# An antibody Fv against a 4Fe-4S ferredoxin-type protein

The binder covers a patch of strands, loops and helical edges, where a glutamate lies among prolines, leucines and alanines. The target is a 4Fe-4S ferredoxin-type domain-containing protein from Alphaproteobacteria, possibly just one domain of it. All structures and binding effects here, however plausible, are computed predictions, not measurements.

Target: MTLERISAEAAASALIVMGALHPADAAGTVVLLGTGPGFWPVFSAAQEYGDGQRDPVDRWSKRVIGAIAANLGAETAFPSDGPPYPPFIAWALASGRFHTSPVGMMVHDQVGLMISLRGALLLPDRIDLPVADAPSPCDSCDAPCTRACPVGALAAGRAYDVDACRGYLDTAAGSACMEAGCAARLACPLSAGAARDPAQSALHMRAFLRR

Starting Fv: VH: DVQLQESGPSLVKPSQTLSLTCSVTGDSITSGKWSWIRKFPGNRLEYMGYVNQGGHTAYNPSLKSRISITRDTSKNQYYLDLNSVTTEDTATYYCANLEKDYWGQGTLVTVSA VL: DIVLTQSPATLSVTPGNSVSLSCRASQSNWWSLHWYQQKSHESPRLLIKATSELVSGIPSRFSGSGSGTDFTLSINSVETEDFGMYFCQQKEWFLATFGGGTKLEIK

This is the structural model for those sequences.
Amino acid sequence: MTLERISAEAAASALIVMGALHPADAAGTVVLLGTGPGFWPVFSAAQEYGDGQRDPVDRWSKRVIGAIAANLGAETAFPSDGPPYPPFIAWALASGRFHTSPVGMMVHDQVGLMISLRGALLLPDRIDLPVADAPSPCDSCDAPCTRACPVGALAAGRAYDVDACRGYLDTAAGSACMEAGCAARLACPLSAGAARDPAQSALHMRAFLRR
Amino acid sequence: DVQLQESGPSLVKPSQTLSLTCSVTGDSITSGKWSWIRKFPGNRLEYMGYVNQGGHTAYNPSLKSRISITRDTSKNQYYLDLNSVTTEDTATYYCANLEKDYWGQGTLVTVSA
Amino acid sequence: DIVLTQSPATLSVTPGNSVSLSCRASQSNWWSLHWYQQKSHESPRLLIKATSELVSGIPSRFSGSGSGTDFTLSINSVETEDFGMYFCQQKEWFLATFGGGTKLEIK
């Protein structure tokens, strides 16, 4: 079992390996999967997209990642598994591929702020992992994410004002965010690495607003 | 509707192999995890292991040298083999799918000389 | 390797009264905790999943709570049909672990 094999299995469904780690409290490997470039054509052709039921991306993720796990002899964990919830944030940071951004959200070395973690594979063995000890990409960045939110719900040095964001999204002025996604996420230079389809962003924004 | 039915001997002699069959109707064993669980006379439950949709298995470490779980997808059945049994293996054996809350009725297997 | 310790081992209650059953994990973890009921001569059935989510078809007098290492199943106004065994269960990586059980019986 190698990380390269796992990446190839995920790529067939336009998922990427977002990070991997050996957890301190178990003799195994956690592999984090998220949406990659080309996700939207794959997802928009899937049964979960067209069936009119709730949480289509979560249902798609459980089916697809479950099938990958079965082929690999792995277990799964999903961000919606809880309470208690799997510690996806702690795992992401421990992988060395995620860091805390100036606006408090995680930033990823490939997809920037356009993070959509869909699930994890739990492997019974410690597989070889690449060294991931690079410093935060934000250390040398101008932090455009801190200035991009139209209502300041995401800004430097303050907690995310979820209520201000939701209130804005619920108005006509917020339609740009609803259709194109979070302006702070879009402002990150690394976010281009996600090649994020605006339709995917719109779907995530609608799901966020309904919560 | 979905039914799981255990079948096999009710009495097994020490040192022999305990072999059970789970017959599944109403759902396919090619999806999900299909487990064996046993309940000892003192009401303690023990998870024994599973076979999943890809044919991979996982076993309780306390049983790892003695247990085998297999399947036949053409018959929609999966199986338990427990080798070298002792009187401490006397229990009610259940086939189950915990994800879907499917349980068989259970079969009592007594290990006695 | 998580050990689930349930207490008390036996709980005697008069119908109409409320009870709480305890499940303690040997260490804090993030695995989902579930509650099962097993009546005499029946298979186990799931009551509560993910600490507090009531399973469809289970009476609302059942509820679950807890975090960290301490989890509780509560039965508000126990009915005669509620007597039997109760087990907590967590998955640990690839396997499931059950608690030792609590027998709920008529006082």
């Amino acid at each position: 079992m190698t990380l390269e094999r796992i990446s190839a299995e995920a790529a067939a469904s336009a998922l990427i390996v977002m990070g991997a780690l050996h957890p301190a409290d178990a003799a195994g490997t956690v592999v984090l999967l998220g949406t990659g470039p080309g996700f939207w054509p794959v997802f928009s052709a899937a049964q979960e997209y067209g069936d009119g039921q709730r949480d289509p991306v979560d249902r798609w993720s459980k089916r697809v990642i479950g099938a990958i796990a079965a082929n690999l002899g792995a277990e799964t964990a999903f961000p919606s598994d809880g309470p208690p919830y799997p510690p996806f944030i702690a795992w992401a940071l421990a992988s060395g591929r995620f860091h805390t951004s100036p606006v408090g959200m995680m930033v990823h070395d490939q997809v920037g702020l356009m993070i959509s973690l869909r699930g994890a594979l739990l492997l019974p063995d410690r597989i070889d992992l690449p060294v991931a000890d690079a410093p935060s990409p934000c250390d040398s960045c101008d932090a455009p994410c801190t200035r991009a939110c139209p209502v300041g719900a995401l800004a430097a040095g303050r907690a995310y004002d979820v209520d201000a964001c939701r209130g804005y999204l619920d108005t006509a002025a917020g339609s740009a965010c609803m259709e194109a996604g979070c302006a702070a996420r879009l402002a990150c230079p690394l976010s281009a690495g996600a090649a994020r389809d605006p339709a995917q962003s719109a779907l995530h924004m609608r799901a966020f607003l309904r919560r | 509707d979905v039914q799981l039915q255990e079948s096999g001997p009710s009495l097994v002699k020490p040192s022999q192999t305990l072999s059970l069959t789970c017959s599944v109707t109403g759902d396919s064993i090619t999806s999900g995890k299909w487990s064996w669980i046993r309940k000892f006379p003192g009401n303690r439950l023990e998870y024994m292991g599973y076979v999943n949709q890809g044919g991979h298995t996982a076993y309780n470490p306390s049983l790892k040298s003695r247990i085998s779980i297999t399947r036949d997808t053409s018959k929609n059945q999966y199986y338990l083999d427990l080798n070298s049994v002792t009187t401490e293996d006397t229990a009610t054996y259940y086939c189950a799918n915990l994800e879907k809350d499917y349980w068989g009725q259970g079969t009592l297997v007594t290990v006695s000389a | 390797d998580i050990v689930l310790t349930q207490s008390p081992a036996t709980l005697s209650v008069t119908p109409g009264n409320s009870v709480s059953l305890s499940c303690r994990a040997s260490q804090s973890n993030w695995w989902s905790l579930h509650w099962y009921q097993q009546k005499s001569h029946e298979s186990p059935r799931l009551l509560i999943k993910a600490t507090s989510e009531l399973v469809s078809g289970i009476p609302s007098r059942f509820s679950g709570s807890g975090s960290g290492t301490d989890f509780t199943l509560s039965i508000n106004s126990v009915e005669t049909e509620d007597f039997g065994m109760y087990f907590c269960q967590q998955k640990e990586w690839f396997l499931a672990t059950f608690g030792g059980g609590t027998k709920l019986e008529i006082k």

Numbering is sequential along each chain. Binder residues are marked heavy or light, and all others belong to the target.

At the start, heavy K33 and light K91 form salt bridges with E75, and heavy Y50 hydrogen-bonds to it. Heavy Q53 rests against A70, and heavy H56 against L72 and G73. Light W30 covers P86, P87 and W91; light W93 meets P23, A26, V30 and L122; and light F94 lies against E75, L122, L123 and P124.

Each variant is built from and compared with the working design, the best so far.

## 1. Light S32->T and light K91->T

Is this variant predicted to bind more tightly than the working design? No, less tightly.

Light S32, in CDR-L1, only grazes P84, whereas light K91, in CDR-L3, pairs with E75. Threonine is too short and lacks the charge to replace that salt bridge, and the variant has no reliable modelled pose. The lost charge is a plausible cause, but the replacements are not tested separately. Both are dropped.

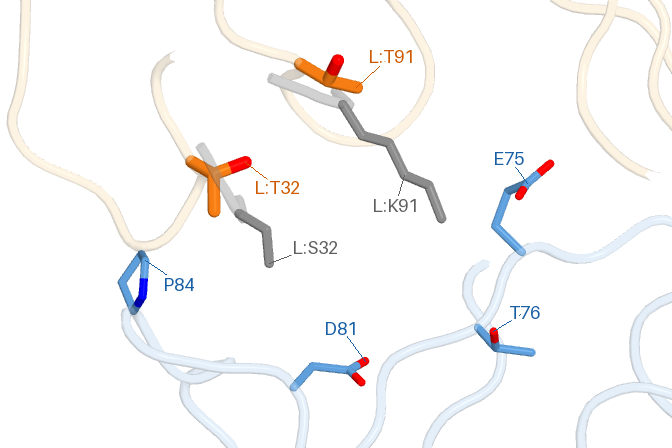
Light K91->T and S32->T near E75, T76, D81 and P84, with old side chains gray, new ones orange and target residues blue. These views use one predicted model apiece and draw its polar contacts as dashes; the text counts only contacts that most of the models share.

## 2. Heavy T57->P

Would this variant be expected to bind more weakly or more strongly? Probably neither; the two are roughly equal.

Neither threonine nor proline at this CDR-H2 position keeps a steady hold on the target, which may explain the tolerance. Light W30 adds a contact with Y85 without clear benefit, and the threonine stays.

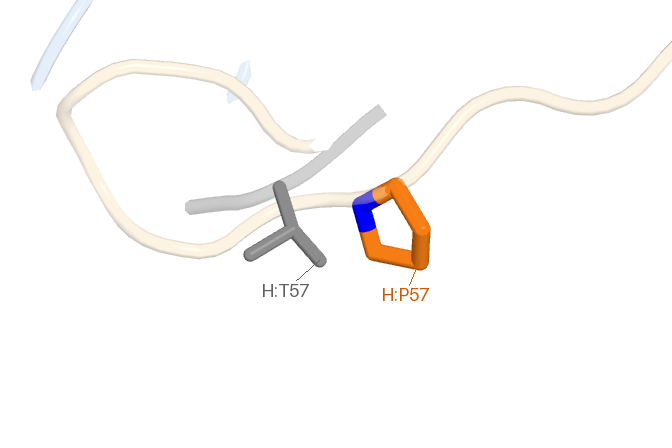
Heavy T57->P, with no target residue close enough to draw.

## 3. Heavy Y50->A and light F94->L

Is this variant predicted to be worse at binding? Yes, worse.

Alanine cannot make the hydrogen bond from heavy Y50, in CDR-H2, to E75. Leucine keeps the hydrophobic character of light F94, in CDR-L3, but lacks its flat ring against E75 and L122 through P124. No convincing pose emerges, and either loss could be responsible. Neither replacement is kept.

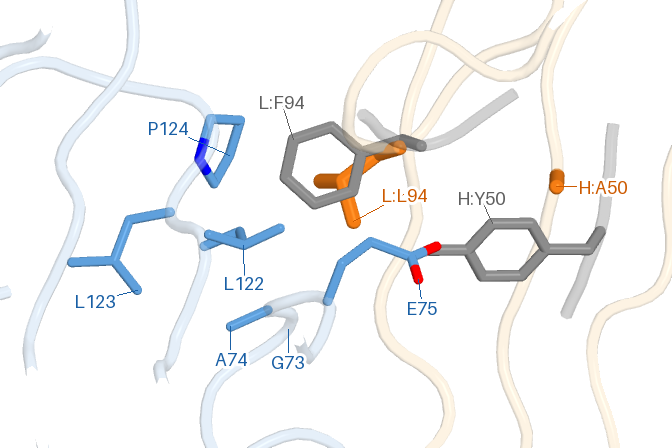
Light F94->L and heavy Y50->A beside G73, A74, E75, L122, L123 and P124.

## 4. Heavy N52->D and light F94->R

Would the predictions prefer this variant for engaging the target? No, they favor the working design.

Heavy N52, in CDR-H2, has no steady contact, but aspartate adds a negative charge to a loop that approaches E75. Arginine at light 94 brings a charge to a largely nonpolar patch. Either might be unwelcome, though the pose is too uncertain to tell. Both are discarded.

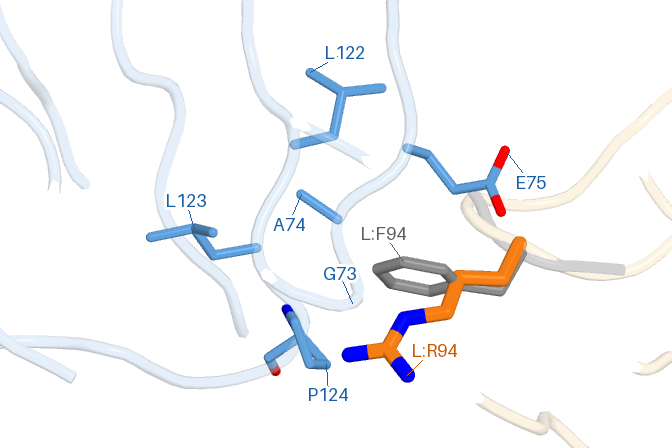
Light F94->R, laid onto the earlier design's pose, near E75, L122, L123 and P124.

## 5. Heavy K33->R and light S52->N

Does this variant bind more tightly in the model? No, less tightly.

Heavy K33, in CDR-H1, lies against E75 and forms a salt bridge with it. Arginine preserves the charge, but its broader tip may fit poorly among that glutamate's other partners. Light S52, in CDR-L2, makes no steady contact, yet its replacement cannot be ruled out as a cause. The variant has no dependable pose and is set aside.

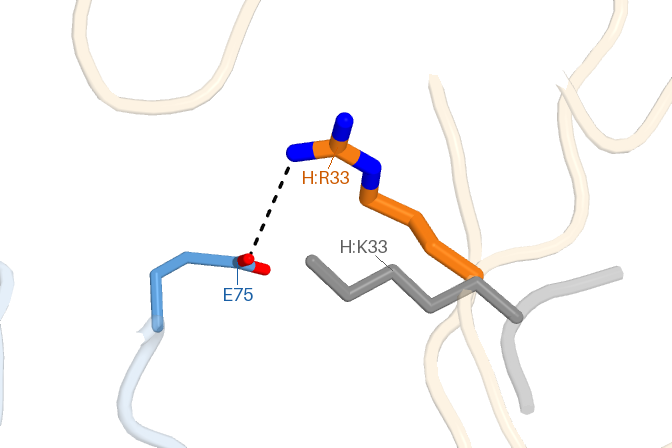
Heavy K33->R beside E75.

## 6. Light W31->E and light V55->A

Would the expected binding be weaker or stronger? Weaker, most likely.

Light W31, in CDR-L1, only brushes P84, and light V55, in CDR-L2, has no lasting contact. One replacement trades a large ring for an acid, and the other trims a nonpolar side chain. These sparse contacts do not explain why the variant finds no reliable pose. The pair is dropped.

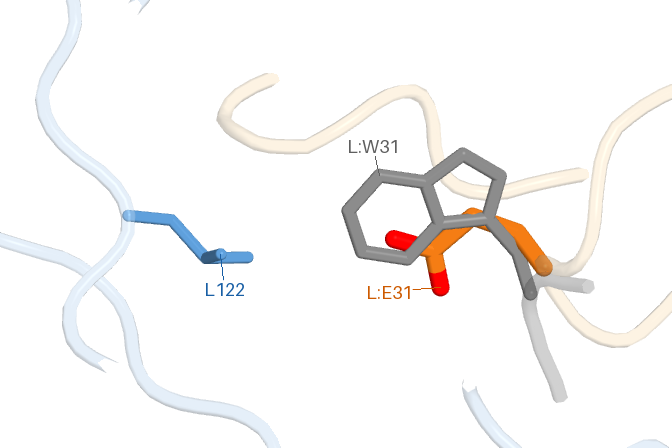
Light W31->E near L122.

## 7. Light W31->Q

Is this variant worse at binding in the predictions? No, the two are comparable.

Glutamine brushes P84 much as tryptophan does, and light W30 gains a contact with L122. A large aromatic ring therefore seems unnecessary at light 31. With no clear advantage, the replacement is not adopted.

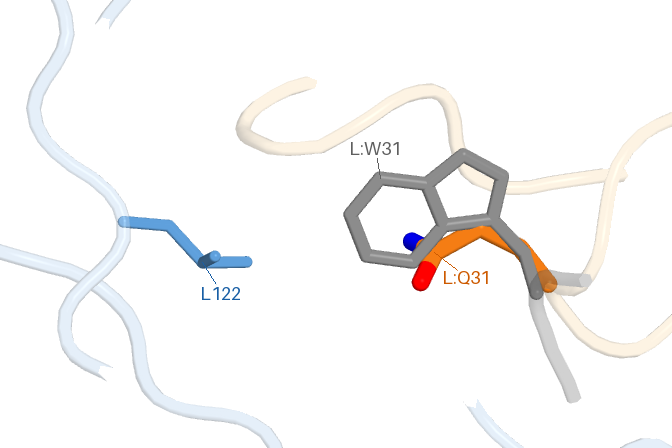
Light W31->Q near L122.

## 8. Light N29->D and light L33->P

Would this variant be preferred for engaging the target? No, the working design is predicted to bind better.

Light N29 just reaches P84, and light L33 makes no steady contact. Proline restricts the backbone and removes an amide hydrogen, so it may distort CDR-L1, which carries light W30. The aspartate's new charge could also matter. No trustworthy pose settles the question, and both are left behind.

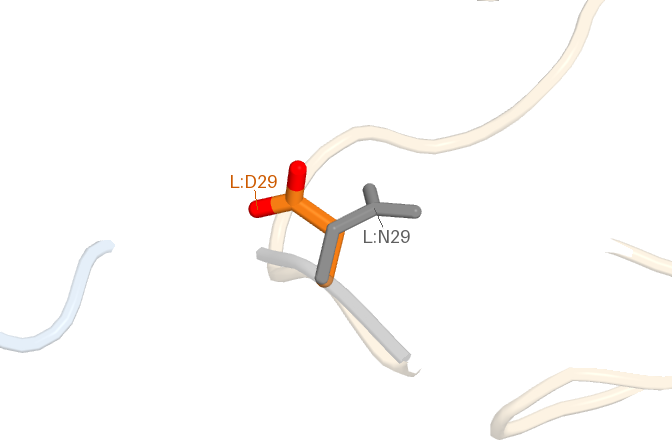
Light N29->D, with no target residue near enough to show.

## 9. Heavy Y50->F

Is this variant computed to bind more tightly? No, less tightly.

Phenylalanine keeps the ring and removes only the hydroxyl that hydrogen-bonds to E75, yet the model can no longer place the binder reliably. This single replacement suggests that a polar group here helps accommodate the glutamate. Tyrosine stays.

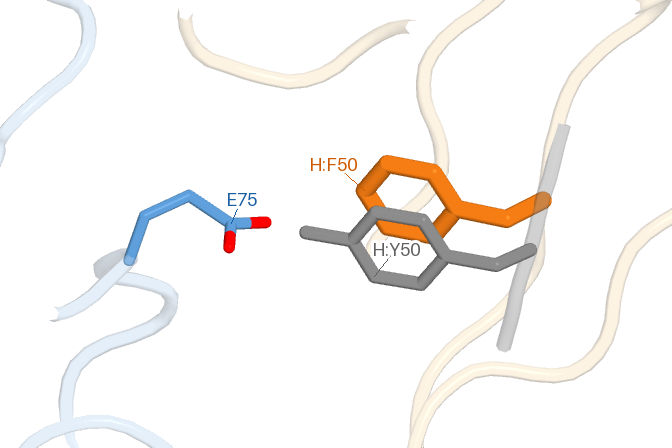
Heavy Y50->F beside E75.

## 10. Heavy Y50->S and light L33->P

Would this variant be predicted to bind more weakly or more strongly? More weakly, most likely.

Serine has a hydroxyl, but probably cannot reach E75 as heavy Y50 does. The proline again replaces a leucine with no steady contact and may disturb CDR-L1. The pose is unresolved and the two effects cannot be separated. Neither replacement is retained.

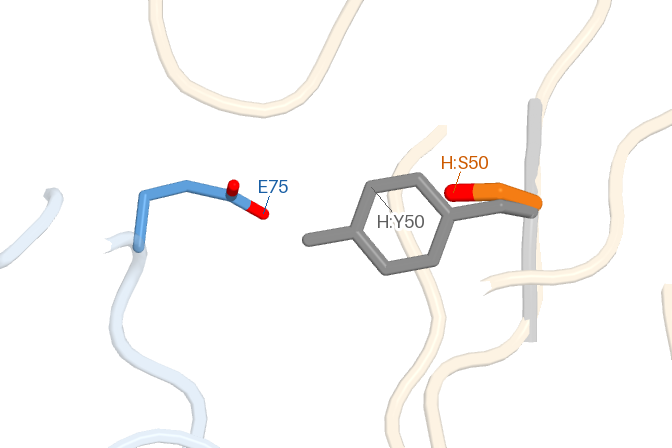
Heavy Y50->S, laid onto the earlier design's pose, near E75.

## 11. Heavy Y50->H and light F94->Y

Is the modelled binding worse for this variant? No, it is comparable.

Histidine at heavy 50 loses the hydrogen bond and only skims E75. Tyrosine at light 94 retains the phenylalanine's contacts and adds hydrogen bonds to the backbone of L122 and L123. The gain may offset the loss, but the working design is unchanged.

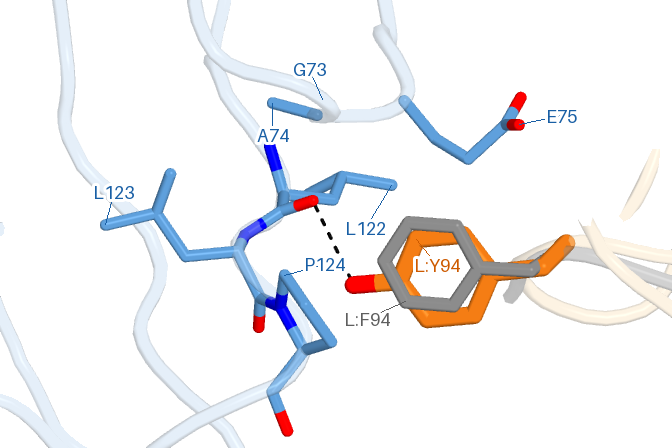
Light F94->Y with G73, A74, E75, L122, L123 and P124.

## 12. Light F94->Y

Would the predictions prefer this replacement on its own? No, the working design comes out ahead.

With heavy Y50 still present, no dependable pose replaces the one in which light F94 meets E75 and L122 through P124. Both positions border E75, so perhaps the extra hydroxyl fits only beside the smaller histidine. The backbone hydrogen bonds of variant 11 apparently depend on context. Phenylalanine stays.

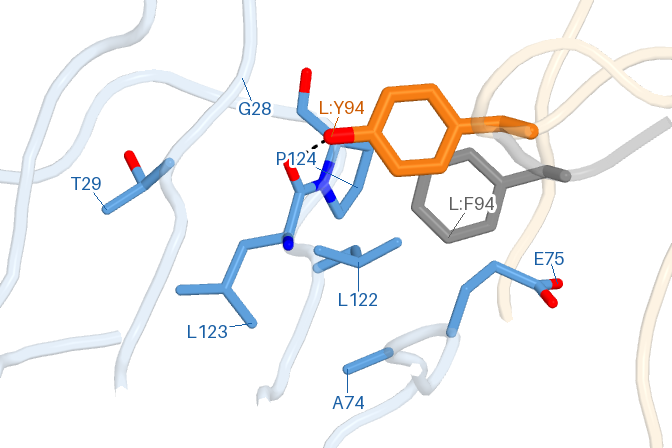
Light F94->Y among G28, T29, A74, E75, L122, L123 and P124.

## 13. Light E92->Y and light L95->D

Is this variant predicted to bind more tightly? Yes, far more tightly.

Both positions lie in CDR-L3, and neither previously holds the target. Tyrosine at light 92 now hydrogen-bonds to the backbone of D25, and removing the glutamate may also ease repulsion from that acidic residue. Aspartate at light 95 still makes no steady contact. The new bond is an attractive explanation, but neither replacement is isolated. Both enter the working design.

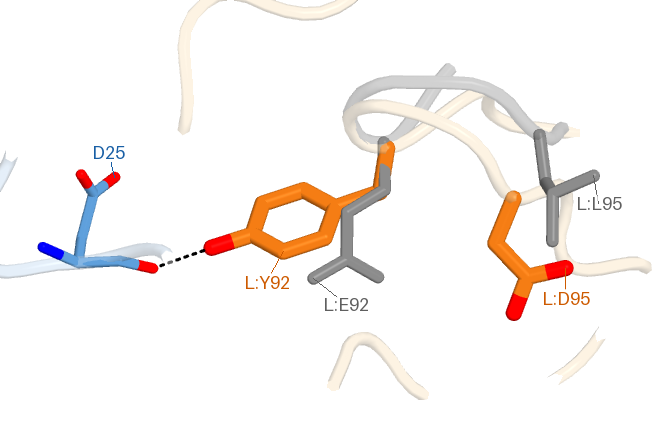
Light E92->Y and L95->D, with D25.

## 14. Light T51->A

Would the expected binding be weaker or stronger than that of the new working design? Stronger, most likely.

Neither side chain at this CDR-L2 position steadily touches the target. Elsewhere, light W30 loses contact with P84, and light W31 with L122. The contacts do not explain the gain, though a smaller residue might let neighboring loops settle differently. The alanine is carried forward.

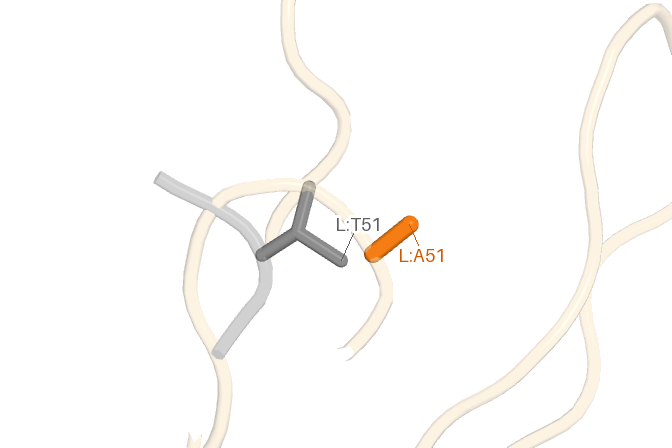
Light T51->A, with no target residue within drawing range.

## 15. Heavy G54->A and light W31->E

Is this variant predicted to be worse at binding? No, it is better.

Heavy G54, in CDR-H2, grazes A70, and alanine grazes N71 as well. Nearby, heavy N52 and heavy H56 gain hydrogen bonds to the backbone of A70 and N71, respectively. Alanine is less flexible than glycine and may steady this loop.

Light 31 trades faint contacts with P84 and L122 for one with T76, while light K91 settles against E75. Light W30 loses A77, light W93 loses D25, and light Y92 gives up a hydrogen bond to D25 but keeps the one to its backbone.

Light W31->E also appears in the weaker variant 6, so its own contribution is uncertain. Both replacements join the working design.

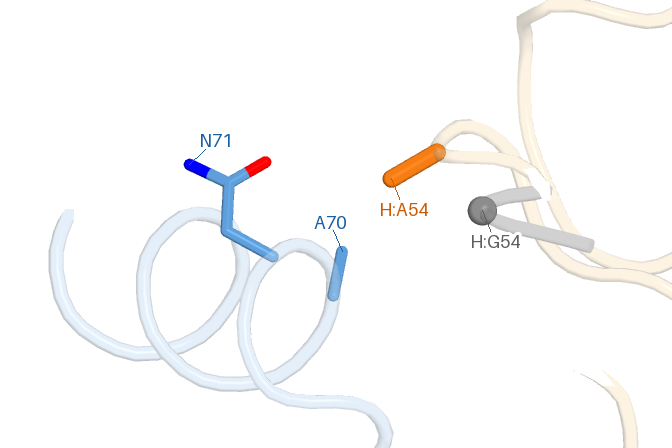
Heavy G54->A beside A70 and N71.

## 16. Heavy N52->K

Would this variant be preferred for engaging the target? No, the working design is expected to bind better.

Lysine gives up the asparagine's hydrogen bond to the A70 backbone. Instead it lies against G73, bonds to the A74 backbone and forms a salt bridge with E75. Heavy K64 also gains a salt bridge with D125, light Y92 a hydrogen bond to D25, and light W93 a contact with W91.

However, heavy Q53 leaves A70, and heavy H56 loses both its N71 backbone bond and its L72 contact. The hold on this helix seems worth more than another charge at an already well-paired glutamate. Asparagine stays.

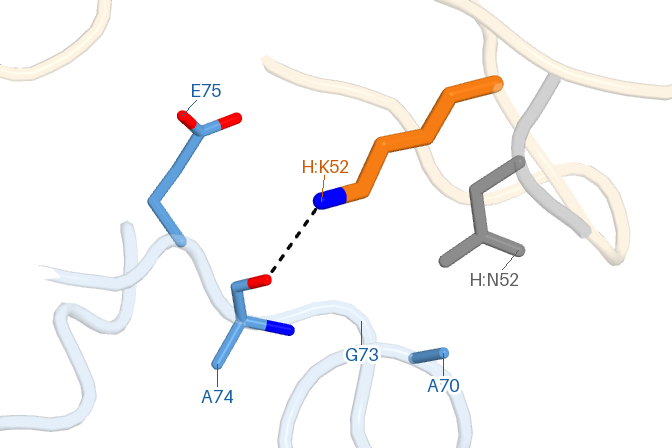
Heavy N52->K near A70, G73, A74 and E75.

## The resulting design and what the target favors

The best design overall is variant 15, carrying heavy G54->A and light W31->E, T51->A, E92->Y and L95->D. It is predicted to bind far better than the starting Fv, with a confidently modelled interface.

Final Fv: VH: DVQLQESGPSLVKPSQTLSLTCSVTGDSITSGKWSWIRKFPGNRLEYMGYVNQAGHTAYNPSLKSRISITRDTSKNQYYLDLNSVTTEDTATYYCANLEKDYWGQGTLVTVSA VL: DIVLTQSPATLSVTPGNSVSLSCRASQSNWESLHWYQQKSHESPRLLIKAASELVSGIPSRFSGSGSGTDFTLSINSVETEDFGMYFCQQKYWFDATFGGGTKLEIK

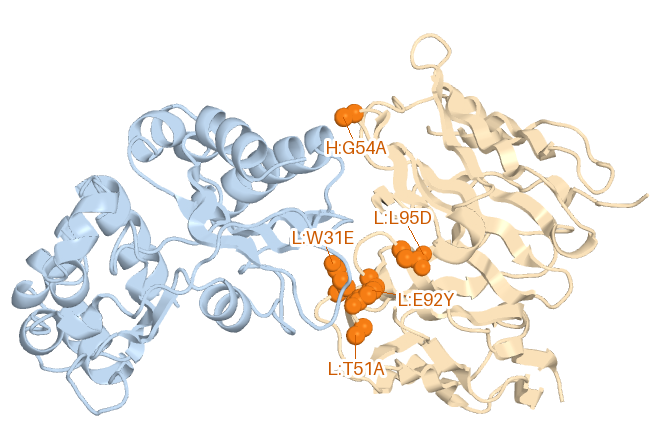
The whole final complex, with the target pale blue, the binder pale orange and side chains that differ from the start as orange spheres.

The predictions favor surrounding E75 with lysines at heavy 33 and light 91 and a tyrosine hydroxyl at heavy 50. The nonpolar surface suits aromatic rings: light W30 on P86, P87 and W91, light W93 across P23, A26, G28 through V30 and L122, and light F94 on A74, E75 and L122 through P124.

At the edges, they favor hydrogen bonds to the target's backbone, from light Y92 to D25, heavy N52 to A70 and heavy H56 to N71, with heavy Q53 resting on A70. Small alanines suit light 51 and, in combination, heavy 54, while light 31 needs no large ring.

They disfavor phenylalanine at heavy 50, tyrosine at light 94 while heavy Y50 remains, and lysine at heavy 52. Replacing either lysine that pairs with E75, or putting proline at light 33, also looks risky, although those changes appear only in pairs.